Q: The target is the transcriptional repressor NrdR from Acinetobacter baumannii.

Target sequence: MHCPFCNAADSKVIDSRLAAEGCQIRRRRECVSCGERFTTFESYEVVMPRVIKSNGKNEPFDEAKLRRSLMHALQKRPVTQEQIETVLSDIQLQIRRLGERDVKSRTIGEIVMQSLFALDHVAYVRFASVYQDFQDVEAFRRQIEQMQQREH

Starting minibinder: NRKKRLAKKIKKQIKEIRSEIPKANKAELELLKIVLEALDTALYISKHGLRLDVPDDDPDDDYEENQRNYKKYLKQVDELLDEVDELLRQQ

In silico complex, binder last:
């Protein structure tokens, strides 16, 4: 950290305290060259990984796109807005915990479908139907019946 | 074209559901409702470009035709959902 007064490269920390409800560290520093004191703040940065699309292209994670698709799949379902926000937050946390800079869209889709299955089985079927190749109504019925026979 | 194939499949499925509704008991109506809601979601996601696996700049040479089909079938699915909901309320 360069000194803001003399541009020297080094300072020593003379005090550290948690700030902003534990989300920041406030530090008092003293420049080793000019003796001037200044305050710095440290905070974490949380960045979503990039998404590898089906054609191999690498794109930024689009939270709004995920939110819109989930909100539609959950339309008229007996879930609260609070539950939806919690699921969205949990999905994003799971993606971050993979610890990768780039994540395949298929992996994201699997996380989303697992989260929906736990939240609302009908919303799960609605969301999964976009990606599964149901040929006719009877194929749909078989998928729904198989899901209903599953236990948690 | 994947978008045209989806529209054709949904058109076929709508036709099948229409023929089944007059004959359906309560349990069958509840199943048809789930199917219709899934078709609605597939059409909505396709119409609005919300597939998670498709790049944002995906080509669509037949965009206007595909959009007209999505809008048309969304309306038909919504009408069938209203019909099924009314029949379920009568039970």
């Amino acid at each position: 950290m360069h000194c803001p007064f003399c541009n020297a490269a080094d300072s020593k920390v003379i005090d550290s305290r948690l700030a902003a409800e534990g989300c920041q560290i406030r530090r008092r520093r003293e420049c080793v060259s000019c003796g001037e004191r200044f305050t710095t703040f440290e905070s974490y940065e949380v960045v979503m990984p990039r998404v590898i699309k089906s054609n191999g292209k690498n794109e930024p994670f689009d939270e709004a796109k995920l939110r819109r698709s989930l909100m539609h799949a959950l339309q008229k379902r007996p879930v609260t807005q609070e539950q939806i926000e919690t699921v969205l937050s949990d999905i994003q946390l799971q993606i971050r915990r993979l610890g990768e800079r780039d994540v395949k869209s298929r992996t994201i889709g699997e996380i989303v479908m697992q989260s929906l299955f736990a939240l609302d089985h009908v919303a799960y079927v609605r969301f999964a139907s976009v990606y599964q190749d149901f040929q006719d109504v009877e194929a749909f019925r078989r998928q729904i019946e198989q899901m209903q026979q599953r236990e948690h | 074209n994947r978008k045209k194939r989806l529209a054709k499949k949904i058109k076929k499925q709508i036709k099948e559901i229409r023929s089944e509704i007059p004959k359906a008991n309560k349990a069958e109506l509840e199943l048809l409702k789930i199917v219709l809601e899934a078709l609605d979601t597939a059409l909505y996601i396709s119409k609005h470009g919300l597939r998670l696996d498709v790049p944002d700049d995906d080509p669509d040479d037949d965009y206007e035709e595909n959009q007209r089909n999505y809008k048309k079938y969304l309306k038909q699915v919504d009408e069938l959902l209203d019909e099924v909901d009314e029949l379920l309320r009568q039970q």

A: All structures and binding outcomes here are computed predictions, not measurements.

Q: What do L31I and T41I do together?

A: In the binder's second helix, Leu31 rests against the target's Arg141 and Ile144, and Thr41 against its His72, Ala73 and Arg126. The pair is predicted to diminish binding greatly, so the start remains the running best. Ile31 meets only the target's Glu145, Ile41 loses Ala73, and binder Asp40 loses its hydrogen bond to His72. Either isoleucine may fit poorly enough to unsettle the helix.

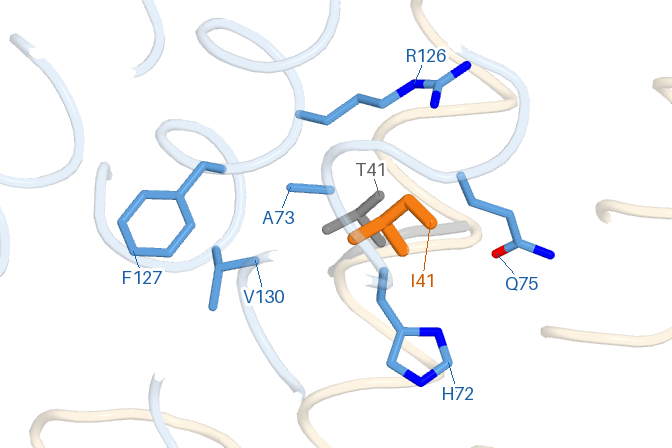
T41I near target His72, Ala73 and Arg126, with the old side chain gray, the new one orange and target residues blue. These views use one predicted model apiece and draw its polar contacts as dashes; the text counts only contacts that most of the models share.

Q: And A38D alone?

A: Binder Ala38, in the same helix, lies against the target's Arg126 and Phe140, with a backbone hydrogen bond to Ser129. The substitution is computed to be highly unfavorable and is dropped. No reliable bound arrangement emerges, but a larger, charged side chain probably cannot fit beside Phe140.

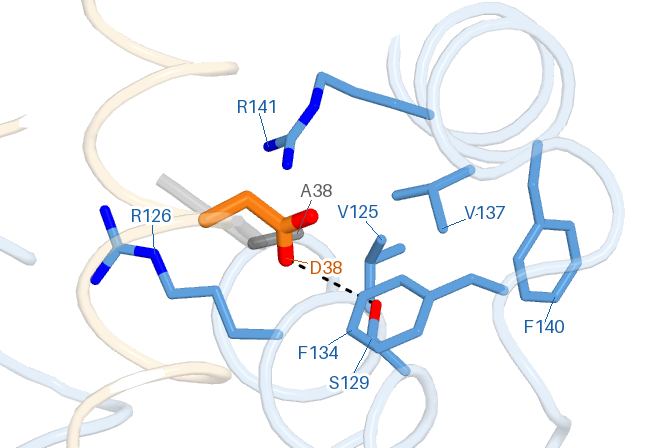
A38D with target Arg126, Ser129 and Phe140.

Q: How about Y44W with P55D?

A: Binder Tyr44, in the second helix, touches the target's His72, while Pro55 in the loop meets its Lys53 and Asn55. This variant is far inferior by the score and is set aside. The binder cannot be placed with confidence, so contacts cannot show which substitution is responsible.

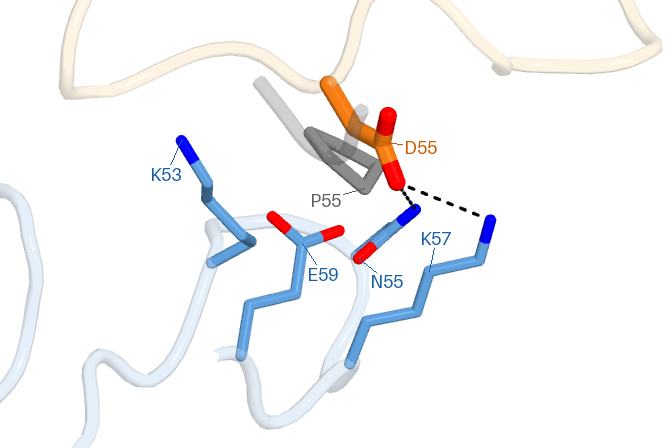
P55D with target Lys53 and Asn55.

Q: What if P55D accompanies L52F?

A: Near Pro55 in the binder's loop, Leu52 nestles against the target's Leu66 and Phe127, and its backbone bonds to Lys53 and Tyr131. The pair is predicted to impair binding severely and is not kept. Phe52 instead meets the target's Lys65, Leu66, Ser105 and Ile108, and Asp55 hydrogen-bonds to Asn55. Binder Asp53 loses its backbone bonds to target Ser54, suggesting a displaced loop.

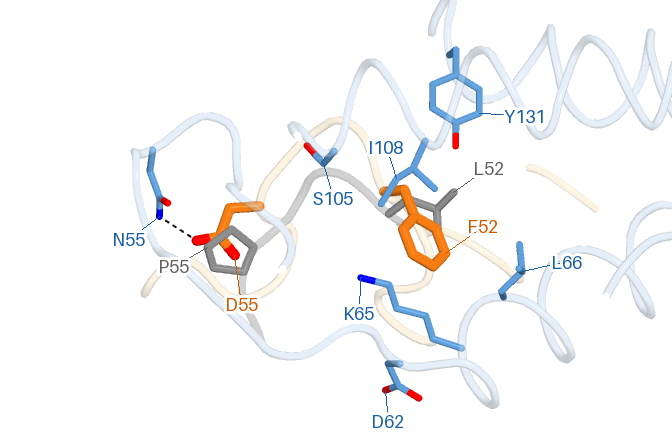
L52F and P55D with target Asn55, Lys65, Leu66 and Ile108.

Q: What does L31F do by itself?

A: It replaces the binder leucine touching the target's Arg141 and Ile144. It is predicted to boost binding, and this variant becomes the running best. Phe31 keeps both partners and adds the target's Val137 and Phe140. The broad ring probably covers this largely nonpolar helical surface more fully than leucine can.

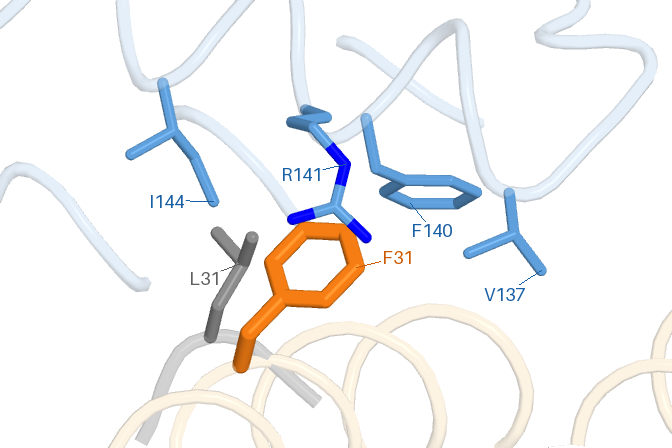
L31F with target Val137, Phe140, Arg141 and Ile144.

Q: What about adding K9Y and E20R?

A: In the binder's first helix, Lys9 forms a salt bridge with the target's Asp133, bonds to its Phe134 backbone and touches Gln135. Binder Glu20 only grazes Val137. Predicted binding is essentially unchanged, so neither is kept. Tyr9 lies against Asp133 and Gln135, while Arg20 pairs with target Glu138 but approaches the positive Arg141. Gains and losses may cancel.

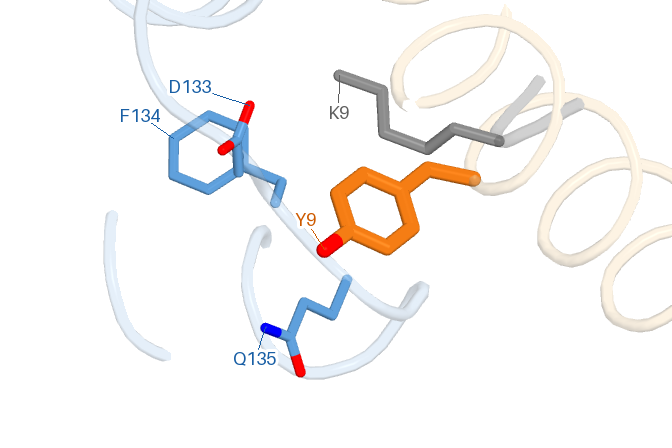
K9Y with target Asp133, Phe134 and Gln135.

Q: And K9L with E37D?

A: Binder Lys9 holds the target's Asp133 to Gln135 loop, and Glu37, in the second helix, pairs with its Arg126. The variant is computed to be strongly unfavorable and is discarded. Asp37 keeps its salt bridge, but Leu9 merely touches Phe134, and binder Gln13 loses its bond to that residue's backbone. The lost polar contacts may contribute, though Tyr9 was tolerated alongside Arg20 without lysine's bonds.

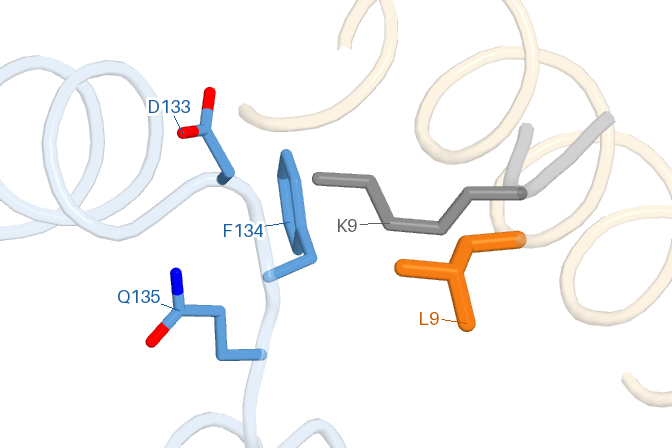
K9L with target Asp133, Phe134 and Gln135.

Q: How do L52R and D53N fare?

A: Both binder residues attach the loop through their backbones, Leu52 to the target's Lys53 and Tyr131, and Asp53 to its Ser54. The pair is predicted to diminish binding sharply and is not retained. The binder shifts, Arg52 sits near target Lys65, and Asn53 loses the Ser54 bonds. Placing a positive charge beside lysine, where leucine had nonpolar contact, is a plausible cost.

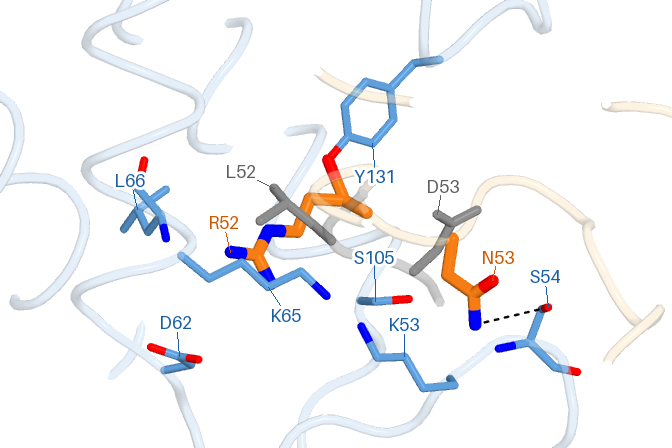
L52R and D53N with target Lys53, Ser54, Lys65 and Tyr131.

Q: What happens with T41L and Y44D?

A: Binder Thr41 contacts the target's His72, Ala73 and Arg126, and Tyr44 also leans on His72. By the score the variant is much inferior, so the running best stands. Leu41 adds target Val130 and Asp44 hydrogen-bonds to His72, but binder Lys9 loses its salt bridge and its Phe134 bond. Local gains may come at the expense of the fit elsewhere.

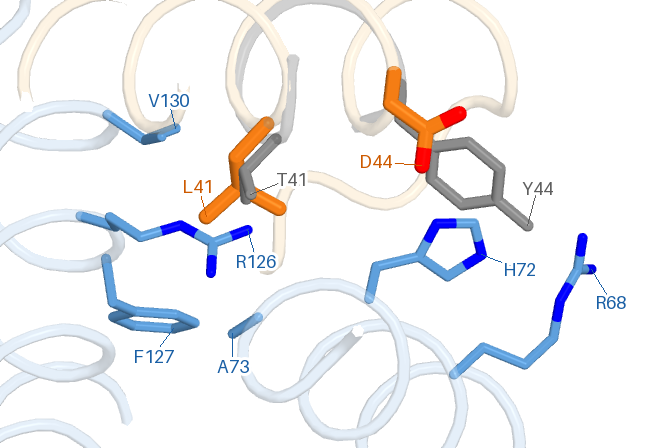
T41L and Y44D with target His72, Ala73, Arg126 and Val130.

Q: And Y44K with D58E?

A: Binder Tyr44 touches the target's His72, whereas Asp58 in the loop has no lasting target contact. The pair is predicted to improve binding, and both join L31F in the running best. Lys44 keeps His72 and hydrogen-bonds to target Gln75, binder Thr41 gains a bond to the His72 backbone, and Glu58 remains unengaged. Lysine's reach and polar tip may help, although its effect is not isolated.

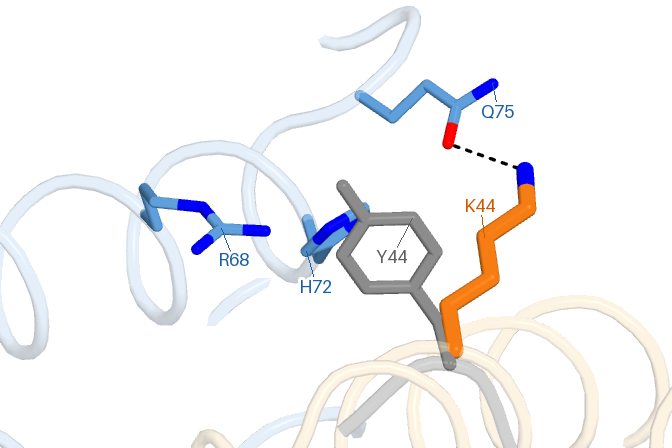
Y44K with target Arg68, His72 and Gln75.

Q: What comes of F31M with L52F?

A: Binder Phe31 covers the target's Val137, Phe140, Arg141 and Ile144, and Leu52 sits against its Lys65 and Leu66. This combination is computed to be very unfavorable and is dropped. Met31 retains only Ile144, while Phe52 adds the target's Val51, Phe61 and Ile108. Losing the ring at 31 probably hurts, and the extra contacts at 52 need not mean a better fit.

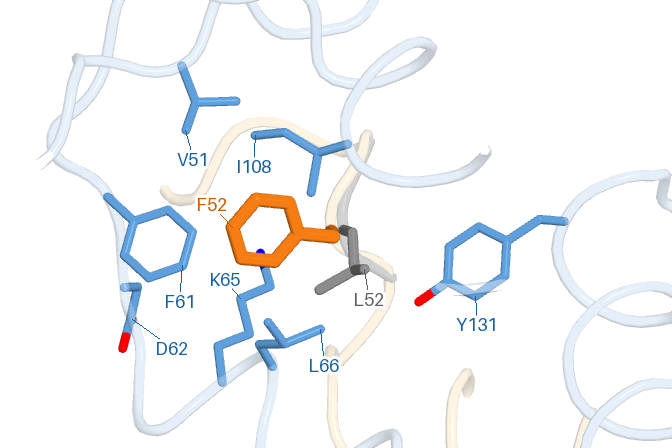
L52F with target Val51, Phe61, Leu66 and Ile108.

Q: How about F31I with V35E?

A: Binder Val35, a helical turn from Phe31, shares the target's Val137 and Phe140 with it. The pair is predicted to impair binding and is not kept. Ile31 reaches only the target's Ile144 and Glu145, while Glu35 touches Phe140 and pairs with Arg141. That salt bridge apparently cannot replace the lost nonpolar cover.

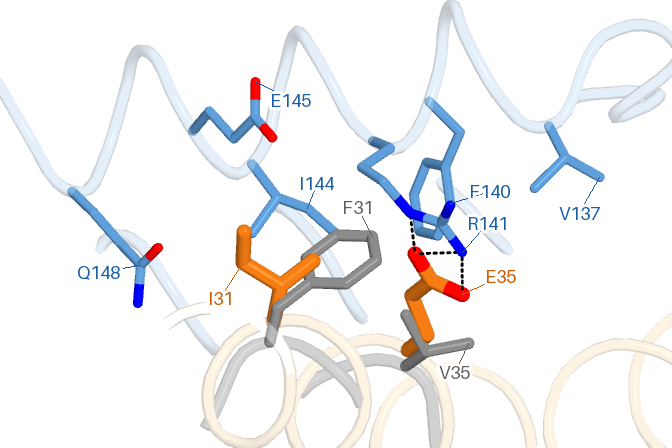
F31I and V35E with target Val137, Phe140, Arg141 and Ile144.

Q: What do I17V and S19E do?

A: In the binder's first helix, Ile17 touches the target's Val137, and Ser19 has no persistent partner on the target. The variant is about level by the score, leaving the running best in place. Val17 only brushes Val137 and Glu19 makes no stable contact, suggesting that isoleucine's extra carbon matters little.

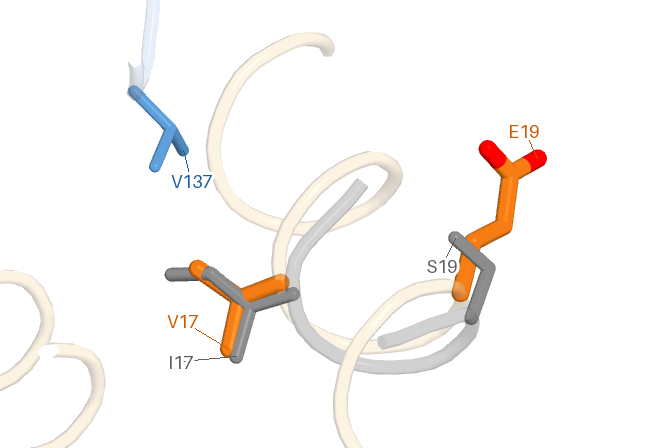
I17V and S19E with target Val137.

Q: And E37N with D56E?

A: Binder Glu37 pairs with the target's Arg126. Asp56, in the binder's loop, pairs with target Lys65, close to the acidic Glu59 and Asp62. The variant is predicted to diminish binding and is set aside. Glu56 reproduces the old contacts, whereas Asn37 touches Arg126 without a salt bridge, making the lost charge the likelier cause.

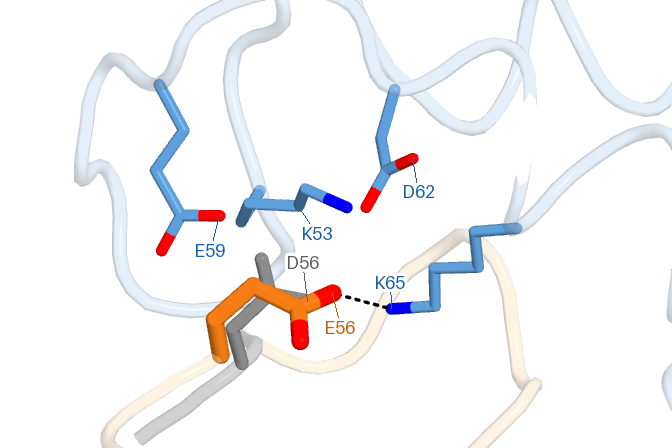
D56E with target Glu59, Asp62 and Lys65.

Q: What about V35G with L52F?

A: Binder Val35 contacts the target's Val137 and Phe140, and Leu52 its Lys65 and Leu66. The result is far inferior by the score, and neither is retained. Phe52 again adds target Val51, Phe61 and Ile108, but Gly35 scarcely reaches Phe140, and binder Phe31 loses Val137 and Phe140. Glycine may leave a gap and loosen the helix, though Phe52 may share the blame.

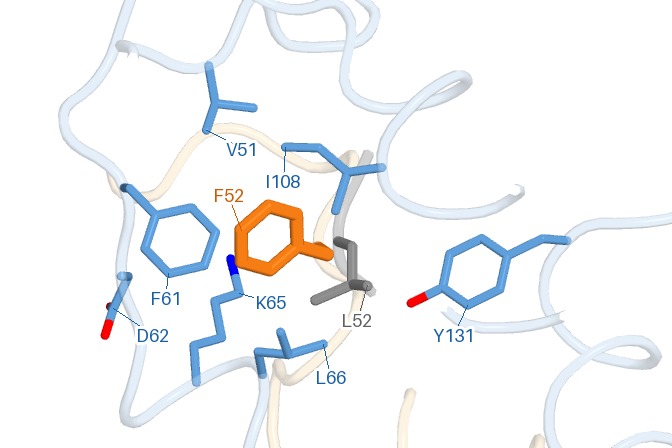
L52F with target Val51, Phe61, Lys65 and Leu66.

Q: How do K9H and Q13H compare?

A: Binder Lys9 and Gln13 both bond to the target's Phe134 backbone, and Lys9 also pairs with its Asp133. The substitutions are computed to be unfavorable together and are dropped. His9 bonds to the Asp133 backbone, His13 touches target Phe134 and Val137, and binder Phe31 loses Val137 and Phe140. The shorter, stiffer histidines seem unable to reproduce the original polar network.

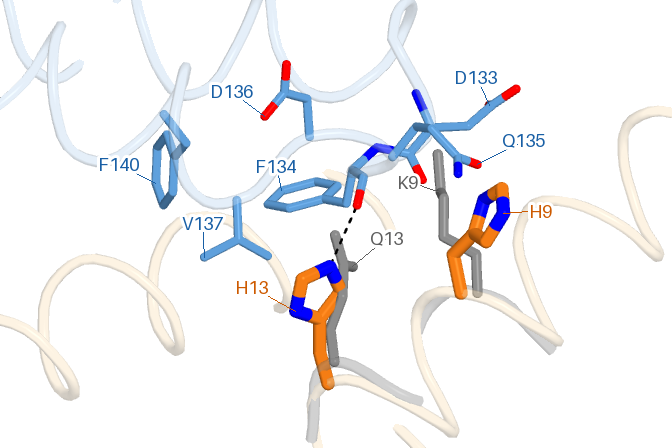
K9H and Q13H with target Asp133, Phe134, Gln135 and Val137.

Q: And I17Y with I34L?

A: Binder Ile17 touches the target's Val137, while Ile34 in the second helix just skims its Val125. The pair is predicted to impair binding, so the running best holds. Leu34 meets target Val122 and Ile144, but Tyr17 hardly contacts Val137, and binder Lys9 loses its salt bridge. The bulky tyrosine may disturb how the first helix sits.

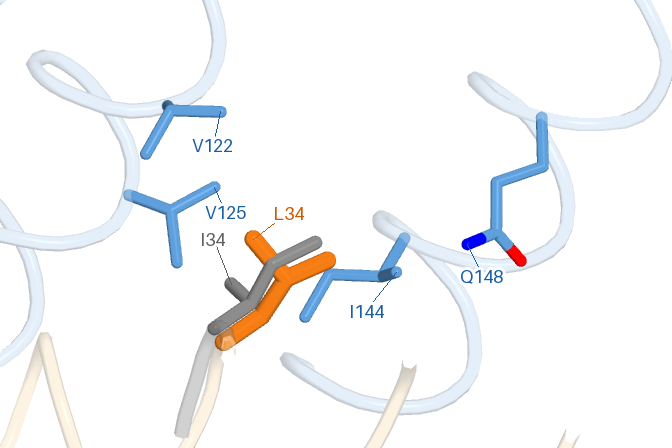
I34L with target Val122, Val125 and Ile144.

Q: What happens with I17V and S46D?

A: Binder Ile17 rests on the target's Val137, and Ser46 in the second helix has no lasting target contact. This variant is superior by the score and becomes the running best. Val17 only grazes Val137 and Asp46 stays unengaged, while binder Glu20 gains a salt bridge with target Arg141. Since I17V with S19E changed little, Asp46 may matter, but the contacts at these positions do not explain the gain.

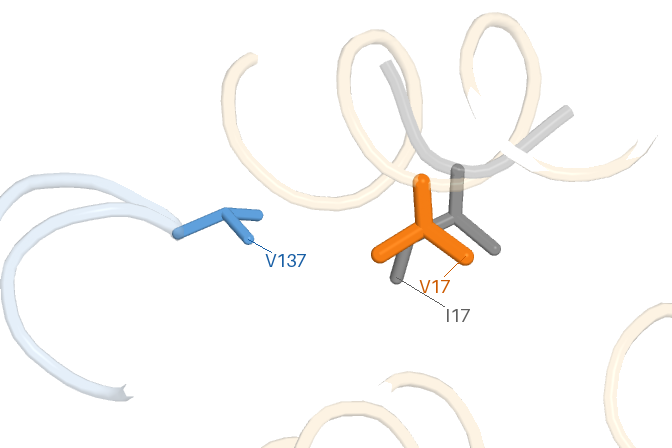
I17V with target Val137.

Q: Which design is best overall?

A: The one carrying I17V, L31F, Y44K, S46D and D58E. It is far superior to the start by the score, and its interface is predicted with confidence.

Its sequence is: NRKKRLAKKIKKQIKEVRSEIPKANKAELEFLKIVLEALDTALKIDKHGLRLDVPDDEPDDDYEENQRNYKKYLKQVDELLDEVDELLRQQ

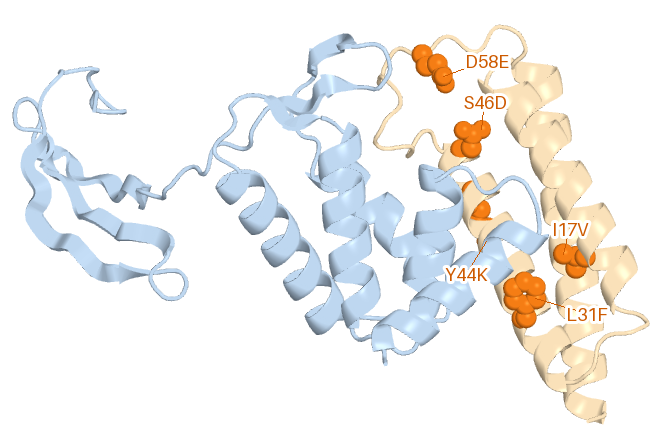
The whole final complex, with the target pale blue, the binder pale orange and side chains that differ from the start as orange spheres.

Q: What does this target want from a binder?

A: The predictions favor an aromatic ring at binder position 31, supported by a nonpolar Val35, over the target's Val137, Phe140, Arg141 and Ile144. They also favor a small alanine over aspartate at 38. Positions 31 and 38 offer the clearest evidence, because only they are changed alone.

Around that core, the favored binder has Lys9 and Gln13 bonding to the target's Asp133 and Phe134 loop, an acidic Glu37 facing its Arg126, and polar Thr41 and Lys44 by its His72 and Gln75. The binder's loop keeps a medium-sized nonpolar Leu52 against target Leu66, backbone bonds to Lys53 and Ser54, and an acid at 56 near Lys65.

With the caution due to paired substitutions, the predictions disfavor glycine or glutamate at binder position 35, larger nonpolar residues at 41, phenylalanine or arginine at 52, and aspartate at 55. Extra local contacts often fail to improve predicted binding when established contacts are lost elsewhere.